Designing a minibinder for a Bacillus universal stress protein

The target is a universal stress protein from Bacillus, or possibly one domain of it.

Target sequence: MINKFSKVLVAYDGSDLSKKAVEYAKNLVQNDEKAELEVVTVMTVSTFIGAYEAYSFMEMRKVAEAAANTRVREGKQLLEGIPNKTGVQILEGDPAMQIIQYAEEKNFDVIVMGSRGLGKVREFFLGSVSHNVVQMAKCPVFIIK

The site centers on the target's last strand, Val141 to Lys145. Around it lie the N-terminal residues, a helix bearing Lys20 and Tyr24, and another bearing Val134 and Gln135.

Starting binder, 63 residues: HNDDDEVVVINYVFIVDPDEPDLVIAILQIKRTKGGKLYIEEYPVGVTLEEALEILNELLASQ

Here is the predicted structure of the unmutated complex.
Amino acid sequence: MINKFSKVLVAYDGSDLSKKAVEYAKNLVQNDEKAELEVVTVMTVSTFIGAYEAYSFMEMRKVAEAAANTRVREGKQLLEGIPNKTGVQILEGDPAMQIIQYAEEKNFDVIVMGSRGLGKVREFFLGSVSHNVVQMAKCPVFIIK
Amino acid sequence: HNDDDEVVVINYVFIVDPDEPDLVIAILQIKRTKGGKLYIEEYPVGVTLEEALEILNELLASQ
């Protein structure tokens, strides 16, 4: 029986929907100070096929790291104002797989994320990350549309 | 005609509109057939989170 969530994972990518997802997750835990809430952001560094250069990869990685650090600062600010245990984590790799694996490894009981899809409910068209998460996660998912 | 043998529910998803955060506006069931085909079944609702969790618990108990 599930009557509350004890450990909540929120996917954050800096978008307005993901900011709303963090705020929603704070409301999920606010009536239980023992509940924990973590924000994750996934850093993805593209690799080029064929004309790969070590310098170009290092520059792309520096840009990705700077963006991820910005999302960490934003996540910490968004998590202010609740008494719960909170944290922000950077993961690296495929966003959907990292979110799913982290949730499973750390025993999160719910994932909260933005839809990235259409604003209408008819024929839910989820973004690629949310589409994969809902199909592969082993815990319930909240989608903020 | 609603033959659901060989269909397994693999996840439950709650849809929330951030402008109405007290409501769950839809519950999705992610279902898979024996052949591996995925279906998403949408149940439009307008229930509180507490009511949505009651629905979830009833669905889980029937599995």
């Amino acid at each position: 029986m599930i009557n509350k969530f004890s450990k909540v994972l929120v996917a954050y990518d800096g978008s307005d929907l993901s900011k709303k997802a963090v705020e929603y997750a704070k409301n999920l835990v606010q009536n239980d100070e023992k509940a924990e809430l973590e924000v994750v952001t996934v850093m993805t560094v593209s690799t080029f096929i064929g004309a790969y250069e070590a310098y170009s990869f290092m520059e792309m990685r520096k840009v990705a790291e700077a963006a991820a650090n910005t999302r960490v600062r934003e996540g910490k600010q968004l998590l202010e104002g609740i008494p719960n245990k909170t944290g922000v984590q950077i993961l690296e790799g495929d966003p959907a797989m990292q979110i799913i694996q982290y949730a499973e490894e750390k025993n999160f009981d719910v994932i909260v994320m933005g839809s990235r899809g259409l604003g209408k409910v008819r024929e839910f068209f989820l973004g690629s990350v949310s589409h994969n998460v809902v199909q592969m996660a082993k815990c319930p998912v909240f989608i903020i549309k | 005609h609603n033959d659901d043998d060989e269909v397994v529910v693999i996840n439950y998803v709650f849809i929330v509109d951030p402008d109405e955060p007290d409501l769950v506006i839809a519950i999705l069931q992610i279902k898979r057939t024996k052949g591996g085909k995925l279906y998403i079944e949408e149940y439009p609702v307008g229930v509180t989170l507490e009511e949505a969790l009651e629905i979830l618990n009833e669905l889980l108990a029937s599995q």

Every structure and outcome here is a computer prediction, untested by experiment. Each variant is built on and compared with the working design, the best so far. Substituted residues always belong to the binder, and their contact partners to the target.

1. Problem: In I15L/I25F/L53Y, the original Ile15 rests against Phe124, Ile143 and Lys145, Ile25 against Lys145, and Leu53 against Asn3 and Phe5. Is this a predicted upgrade? Solution: No, a large downgrade. Leu15 and Phe25 keep their partners and Tyr53 meets Ile2 and Phe5, but binder Asn11 and Tyr12 lose hydrogen bonds to the target backbone. The added bulk may disturb strand pairing.

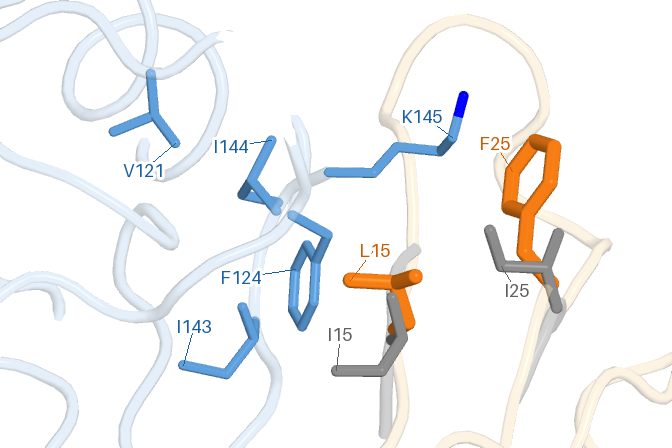
I15L and I25F near target Phe124, Ile143 and Lys145, with old side chains gray, new ones orange and target residues blue. Each close-up shows one of several predicted models, with close polar atoms joined by dashes; some don't hold up in repeat predictions, and the text doesn't count them.

2. Problem: N11Y/I15W/E42D replaces Asn11, hydrogen-bonded to the Cys139 backbone, the packed Ile15, and Glu42, which has no lasting partner. True or false: it is predicted to outperform the working design. Solution: False, it falls far behind, and no reliable binding arrangement emerges. Large rings on the binder's pairing strand may not fit, though no substitution is isolated.

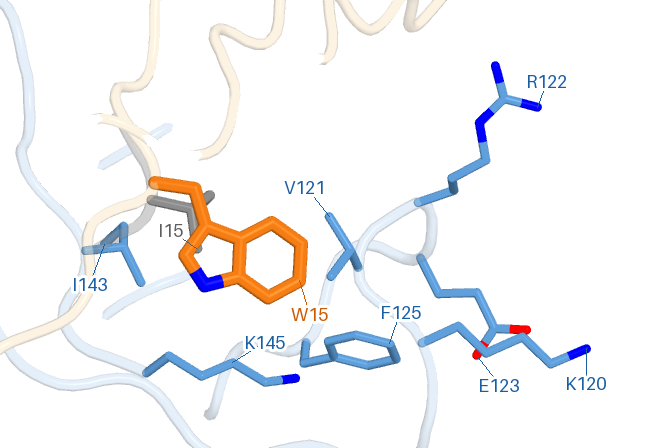
I15W near target Phe125, Ile143 and Lys145.

3. Problem: Tyr12 pairs backbones with Val141, Asp17 grazes Lys145, and Leu49 contacts Phe142. Is Y12S/D17T/L49P predicted to strengthen or weaken binding? Solution: Predicted to weaken it. Ser12 and Thr17 keep those contacts, and Pro49 adds Phe5 and Leu28. Proline lacks a backbone NH and may unsettle the binder's helix despite its extra contacts.

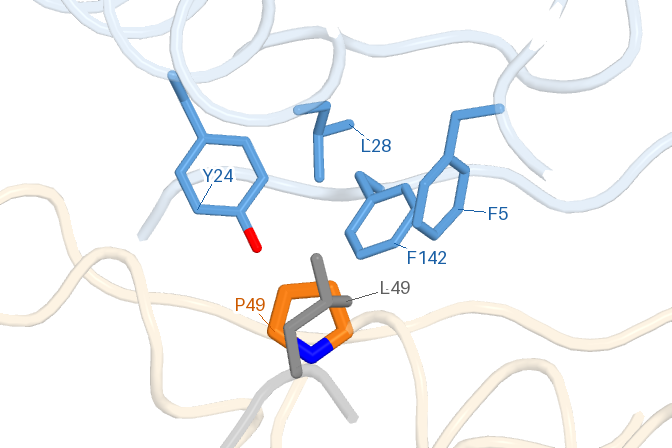
L49P among target Phe5, Tyr24, Leu28 and Phe142.

4. Problem: Val16 nestles against Tyr24, Phe142 and Ile144 and pairs backbones with Ile143 and Lys145. Is V16M a predicted upgrade? Solution: No, a large downgrade. Met16 has the same partners, so contacts do not explain the drop. Compact, beta-branched valine probably suits this strand position better than long, flexible methionine.

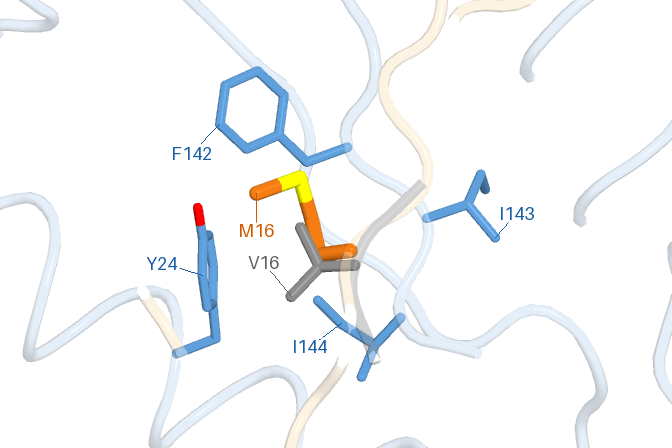
V16M beside target Tyr24, Phe142 and Ile144.

5. Problem: E42K reverses the charge of a strand residue with no regular target contact. True or false: it is predicted to outperform the working design. Solution: False, the two roughly tie, and Glu42 stays. Lys42 only brushes Phe124, so charge probably matters little at this edge.

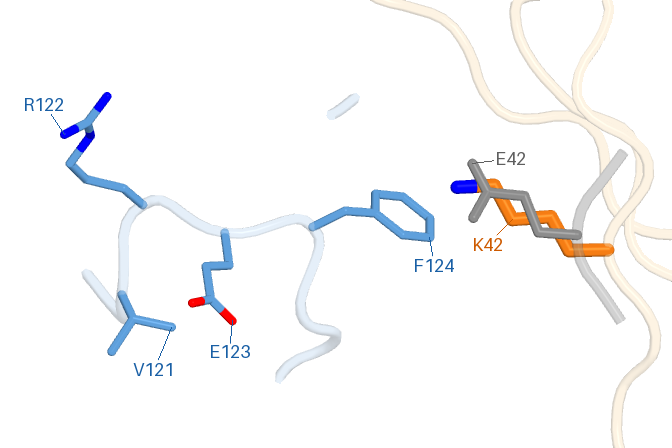
E42K near target Arg122, Glu123 and Phe124.

6. Problem: Ile30, on the binder's second strand, leans on Gln135. Is I30W predicted to strengthen or weaken binding? Solution: Predicted to weaken it. Trp30 reaches Val134 as well, but binder Val13 loses contact with target Val141. The broad ring may crowd the space against the target helix.

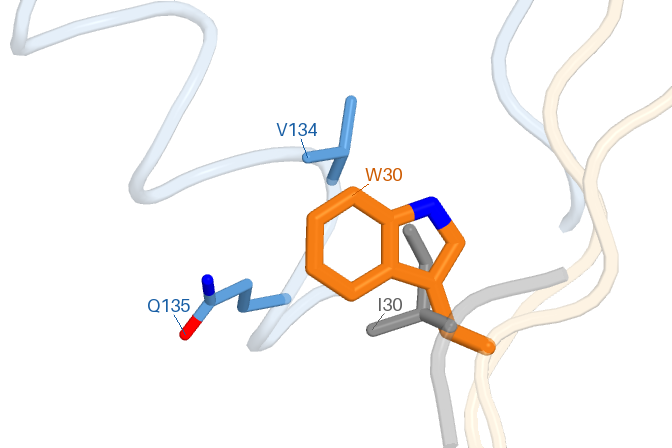
I30W beside target Val134 and Gln135.

7. Problem: In I10V/F14L/P18A, the original Ile10 grazes Gln135, Phe14 contacts Phe142 while pairing with Val141 and Ile143, and Pro18 touches Lys20 and Ile144. Is this a predicted upgrade? Solution: No, a sidegrade that is not kept. Val10 loses touch and Leu14 preserves phenylalanine's contacts. Ala18 gains backbone bonding to Lys145, and binder Asp19 forms a salt bridge with target Lys20. Lost packing may offset these gains.

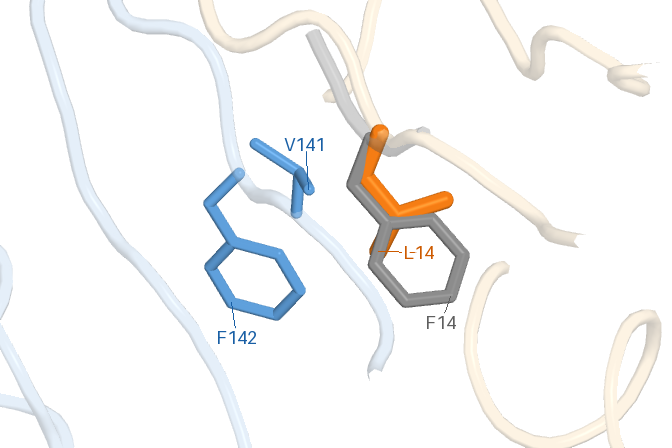
F14L beside target Val141 and Phe142.

8. Problem: Asn57, in the binder's helix, touches Met1 and Ile2 and hydrogen-bonds to the Ile2 backbone. True or false: N57V is predicted to outperform the working design. Solution: False, it underperforms. Val57 makes no lasting contact. Its side chain cannot hydrogen-bond, which likely releases the target's N-terminus.

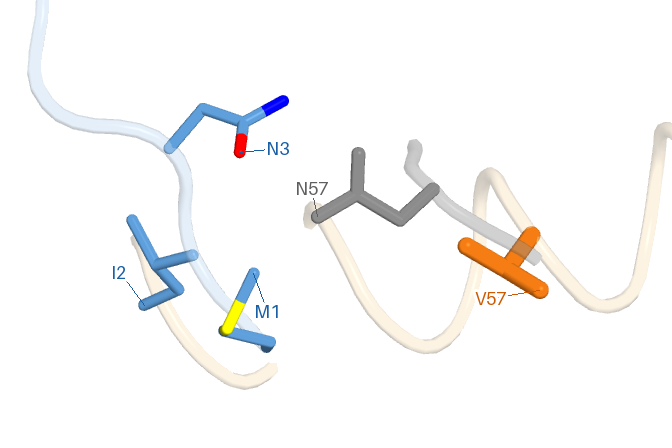
N57V near target Met1, Ile2 and Asn3.

9. Problem: Pro18 sits against Lys20 and Ile144, while Ile30 and Leu38 both touch Gln135. Is P18E/I30V/L38V predicted to strengthen or weaken binding? Solution: Predicted to strengthen it, and this becomes the working design. Glu18 contacts Leu17 and Lys145, pairs backbones with Lys145, and joins binder Asp19 in salt bridges to Lys20. Val30 only skims the target helix, while Val38 retains Gln135. Matching charges and longer strand pairing plausibly help, but the valines may contribute too.

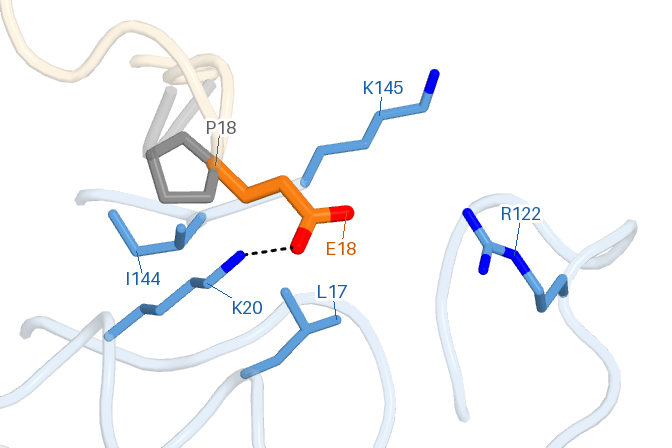
P18E among target Leu17, Lys20, Ile144 and Lys145.

10. Problem: A26S adds a hydroxyl to a second-strand residue with no regular target contact. Is this a predicted upgrade? Solution: No, a sidegrade, so Ala26 stays. Ser26 also finds no partner, which likely explains the indifference despite small shifts elsewhere.

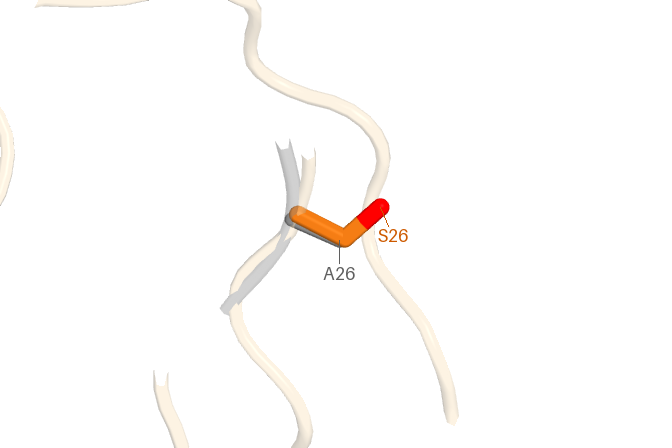
A26S, with no target residue close enough to draw.

11. Problem: N11L/F14Q/V30Y replaces Asn11, bonded to the Ala137 and Cys139 backbones, Phe14, resting on Phe142, and Val30, skimming Val134 and Gln135. True or false: it is predicted to outperform the working design. Solution: False, it does far worse, with no dependable placement on the target. Losing an amide, making a hydrophobic contact polar and adding bulk could each be responsible.

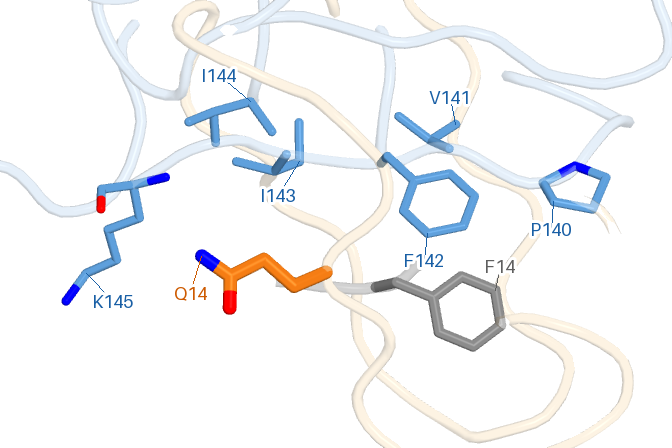
F14Q near target Val141, Phe142 and Ile143, with the variant superimposed on the working design's pose.

12. Problem: Ile15 now lies against Ile143 and Lys145. Is I15L alone predicted to strengthen or weaken binding? Solution: Neither; predicted binding stays about the same, and Ile15 remains. Leu15 keeps Ile143 and trades Lys145 for Phe124, so a similarly sized aliphatic residue seems sufficient. This points toward I25F or L53Y in variant 1, although the background differs.

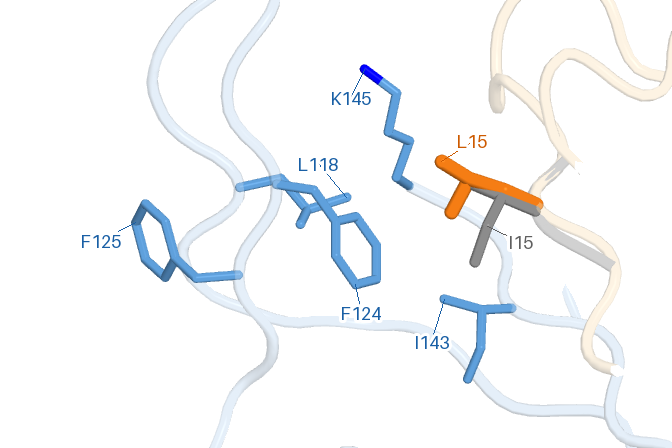
I15L near target Phe124, Ile143 and Lys145.

13. Problem: Phe14 contacts Phe142, Val30 grazes Val134 and Gln135, and Leu53 contacts Phe5. Is F14M/V30F/L53Q a predicted upgrade? Solution: No, a large downgrade. Met14 and Gln53 retain those partners and Phe30 presses closer, while binder Arg32 loses hydrogen bonds to the target's Gln135 and Met136 backbones. Crowding at position 30 would echo I30W, but the cause is not isolated.

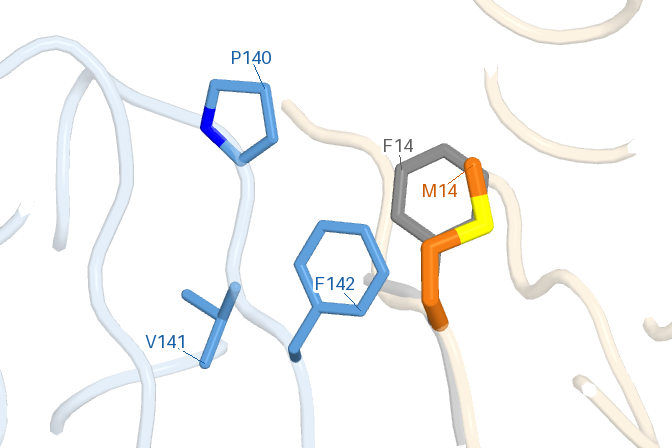
F14M beside target Pro140, Val141 and Phe142.

14. Problem: E18D/R32I/L53F replaces Glu18, salt-bridged to Lys20, Arg32, bonded to the Gln135 and Met136 backbones, and Leu53, resting on Phe5. True or false: it is predicted to outperform the working design. Solution: False, it falls far short. Asp18 keeps the salt bridge, but Ile32 gives up the hydrogen bonds. Phe53 spreads across Ile2, Asn3, Phe5 and Phe142, while binder Asn57 loses packing with target Ile2. The ring may be displacing the N-terminus, though the other substitutions could also matter.

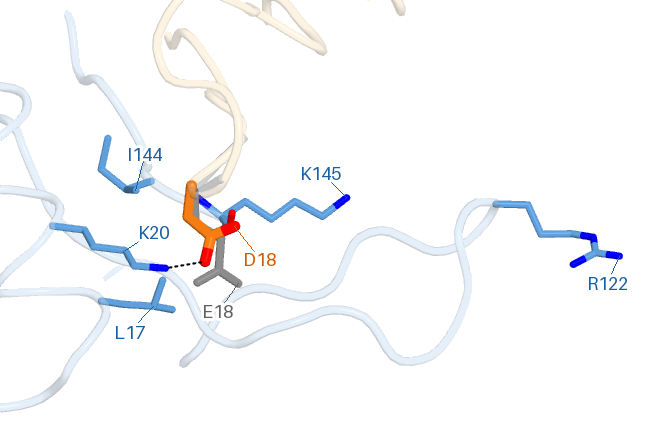
E18D near target Leu17, Lys20 and Lys145.

15. Problem: Ile15 touches Ile143 and Lys145, Leu49 touches Phe142, and Leu53 touches Phe5. Is I15F/L49H/L53E predicted to strengthen or weaken binding? Solution: Predicted to weaken it. Phe15 adds Leu126, His49 switches to a hydrogen bond with Tyr24, and Glu53 merely brushes Lys4. Binder Asn57 and Leu60 both release target Ile2. Polar residues probably suit this hydrophobic face of the binder's helix poorly.

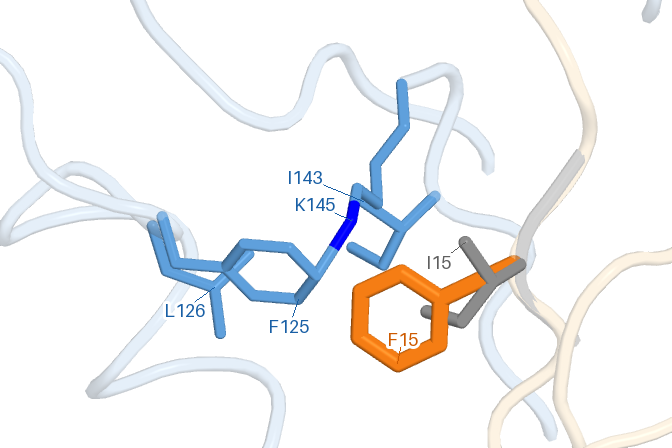
I15F near target Phe125, Leu126, Ile143 and Lys145.

16. Problem: L53S alone replaces the leucine resting on Phe5. Is this a predicted upgrade? Solution: No, a downgrade. Ser53 touches Ile2 instead, and binder Arg32 loses its bonds to the target backbone. Serine is probably too small and polar to cover Phe5. Since the aromatic variants also lose, a medium hydrophobic residue looks the best fit.

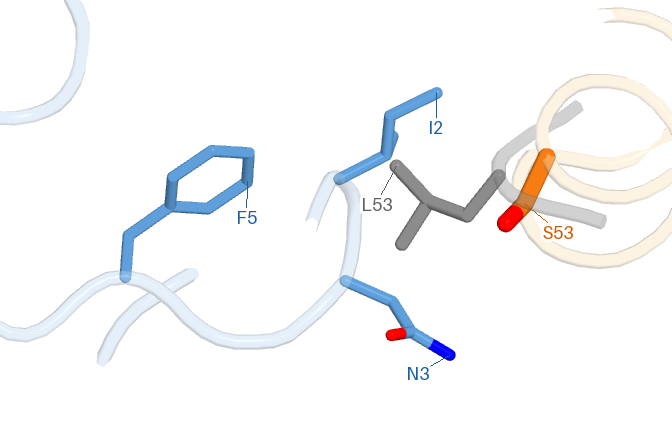
L53S near target Ile2, Asn3 and Phe5.

17. Problem: Leu56, in the binder's helix, lies against Ile2. True or false: L56V is predicted to outperform the working design. Solution: True, it outperforms it and is carried forward. Val56 hardly reaches Ile2, but binder Leu53 now contacts that residue. The shorter side chain may let the target's N-terminus settle more comfortably.

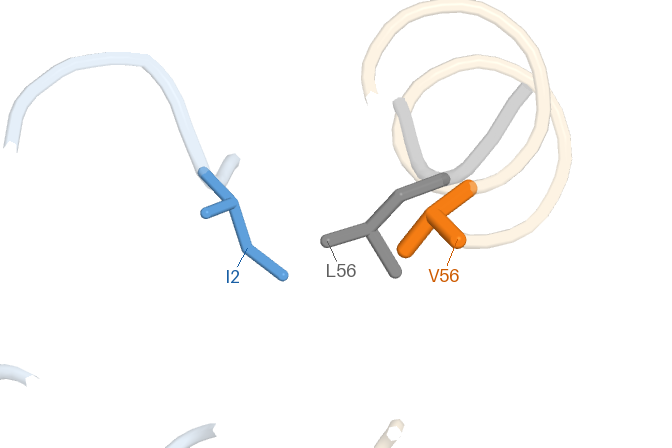
L56V beside target Ile2.

18. Problem: Loop residues Val24 and Gly35 have no regular target partners, while Leu60 touches Ile2. Is V24I/G35S/L60I predicted to strengthen or weaken binding? Solution: Predicted to strengthen it, and all three are kept. Ile24 brushes Tyr24 and Phe142, Ser35 stays clear, and Ile60 retains Ile2. Binder Val30 and Ile40 gain packing on target Val134. A snugger hydrophobic fit is plausible, but no single substitution can take the credit.

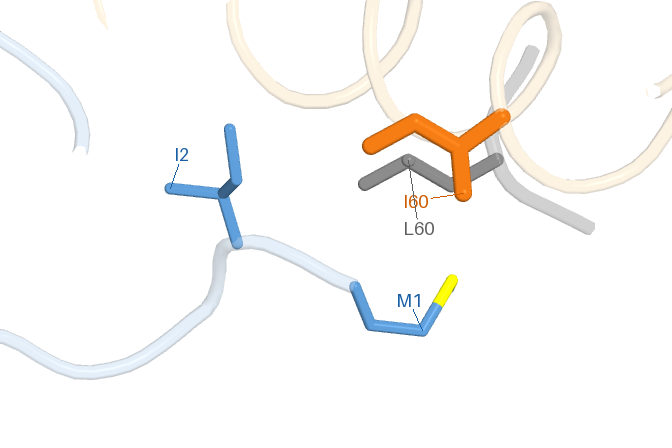
L60I beside target Met1 and Ile2.

19. Problem: V13G/K34P/E51R replaces Val13, which contacts Val134 and Val141, and two residues without lasting target contacts. Is this a predicted upgrade? Solution: No, a sidegrade that is not adopted. Gly13 only grazes Val141, and Pro34 and Arg51 stay clear. Binder Leu28 now reaches target Val134 and binder Ile40 reaches target His131, perhaps compensating for the missing valine.

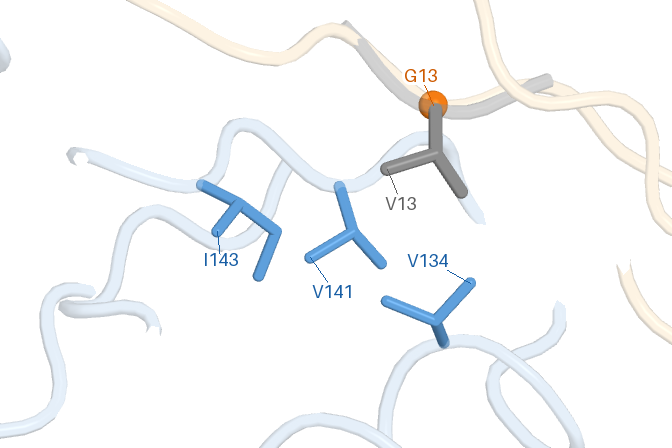
V13G near target Val134, Val141 and Ile143.

The best design overall is variant 18, which carries P18E/V24I/I30V/G35S/L38V/L56V/L60I and is predicted to bind far better than the starting binder.

Final sequence: HNDDDEVVVINYVFIVDEDEPDLIIAILQVKRTKSGKVYIEEYPVGVTLEEALEIVNELIASQ

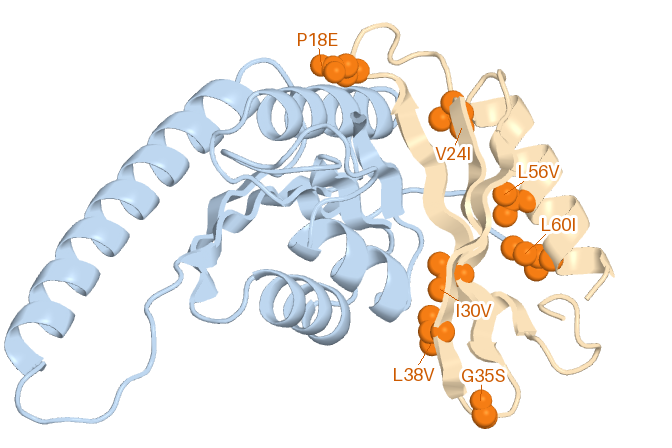
The final complex, with the target pale blue, the binder pale orange and side chains that differ from the start as orange spheres.

The predictions favor a binder whose first strand pairs with target Val141, Ile143 and Lys145. On that strand they favor asparagine at position 11 for backbone hydrogen bonds, phenylalanine or leucine at 14 against target Phe142, isoleucine or leucine at 15, and valine at 16. Acidic residues at binder positions 18 and 19 complement target Lys20, while modest aliphatic residues at 30, 38 and 40 suit target Val134 and Gln135.

On the binder's helix, the predictions favor leucines at 49 and 53 against target Phe142 and Phe5, and Val56, Asn57 and Ile60 around target Ile2. Binder positions 26 and 42 appear tolerant. The changes to avoid are methionine at 16, large rings at 30, a small polar residue at 53 and loss of the amide at 57. Rings at 53 and proline at 49 are also suspect, though seen only in combinations. For this target, the right size and shape of side chain appear to matter more than additional contacts.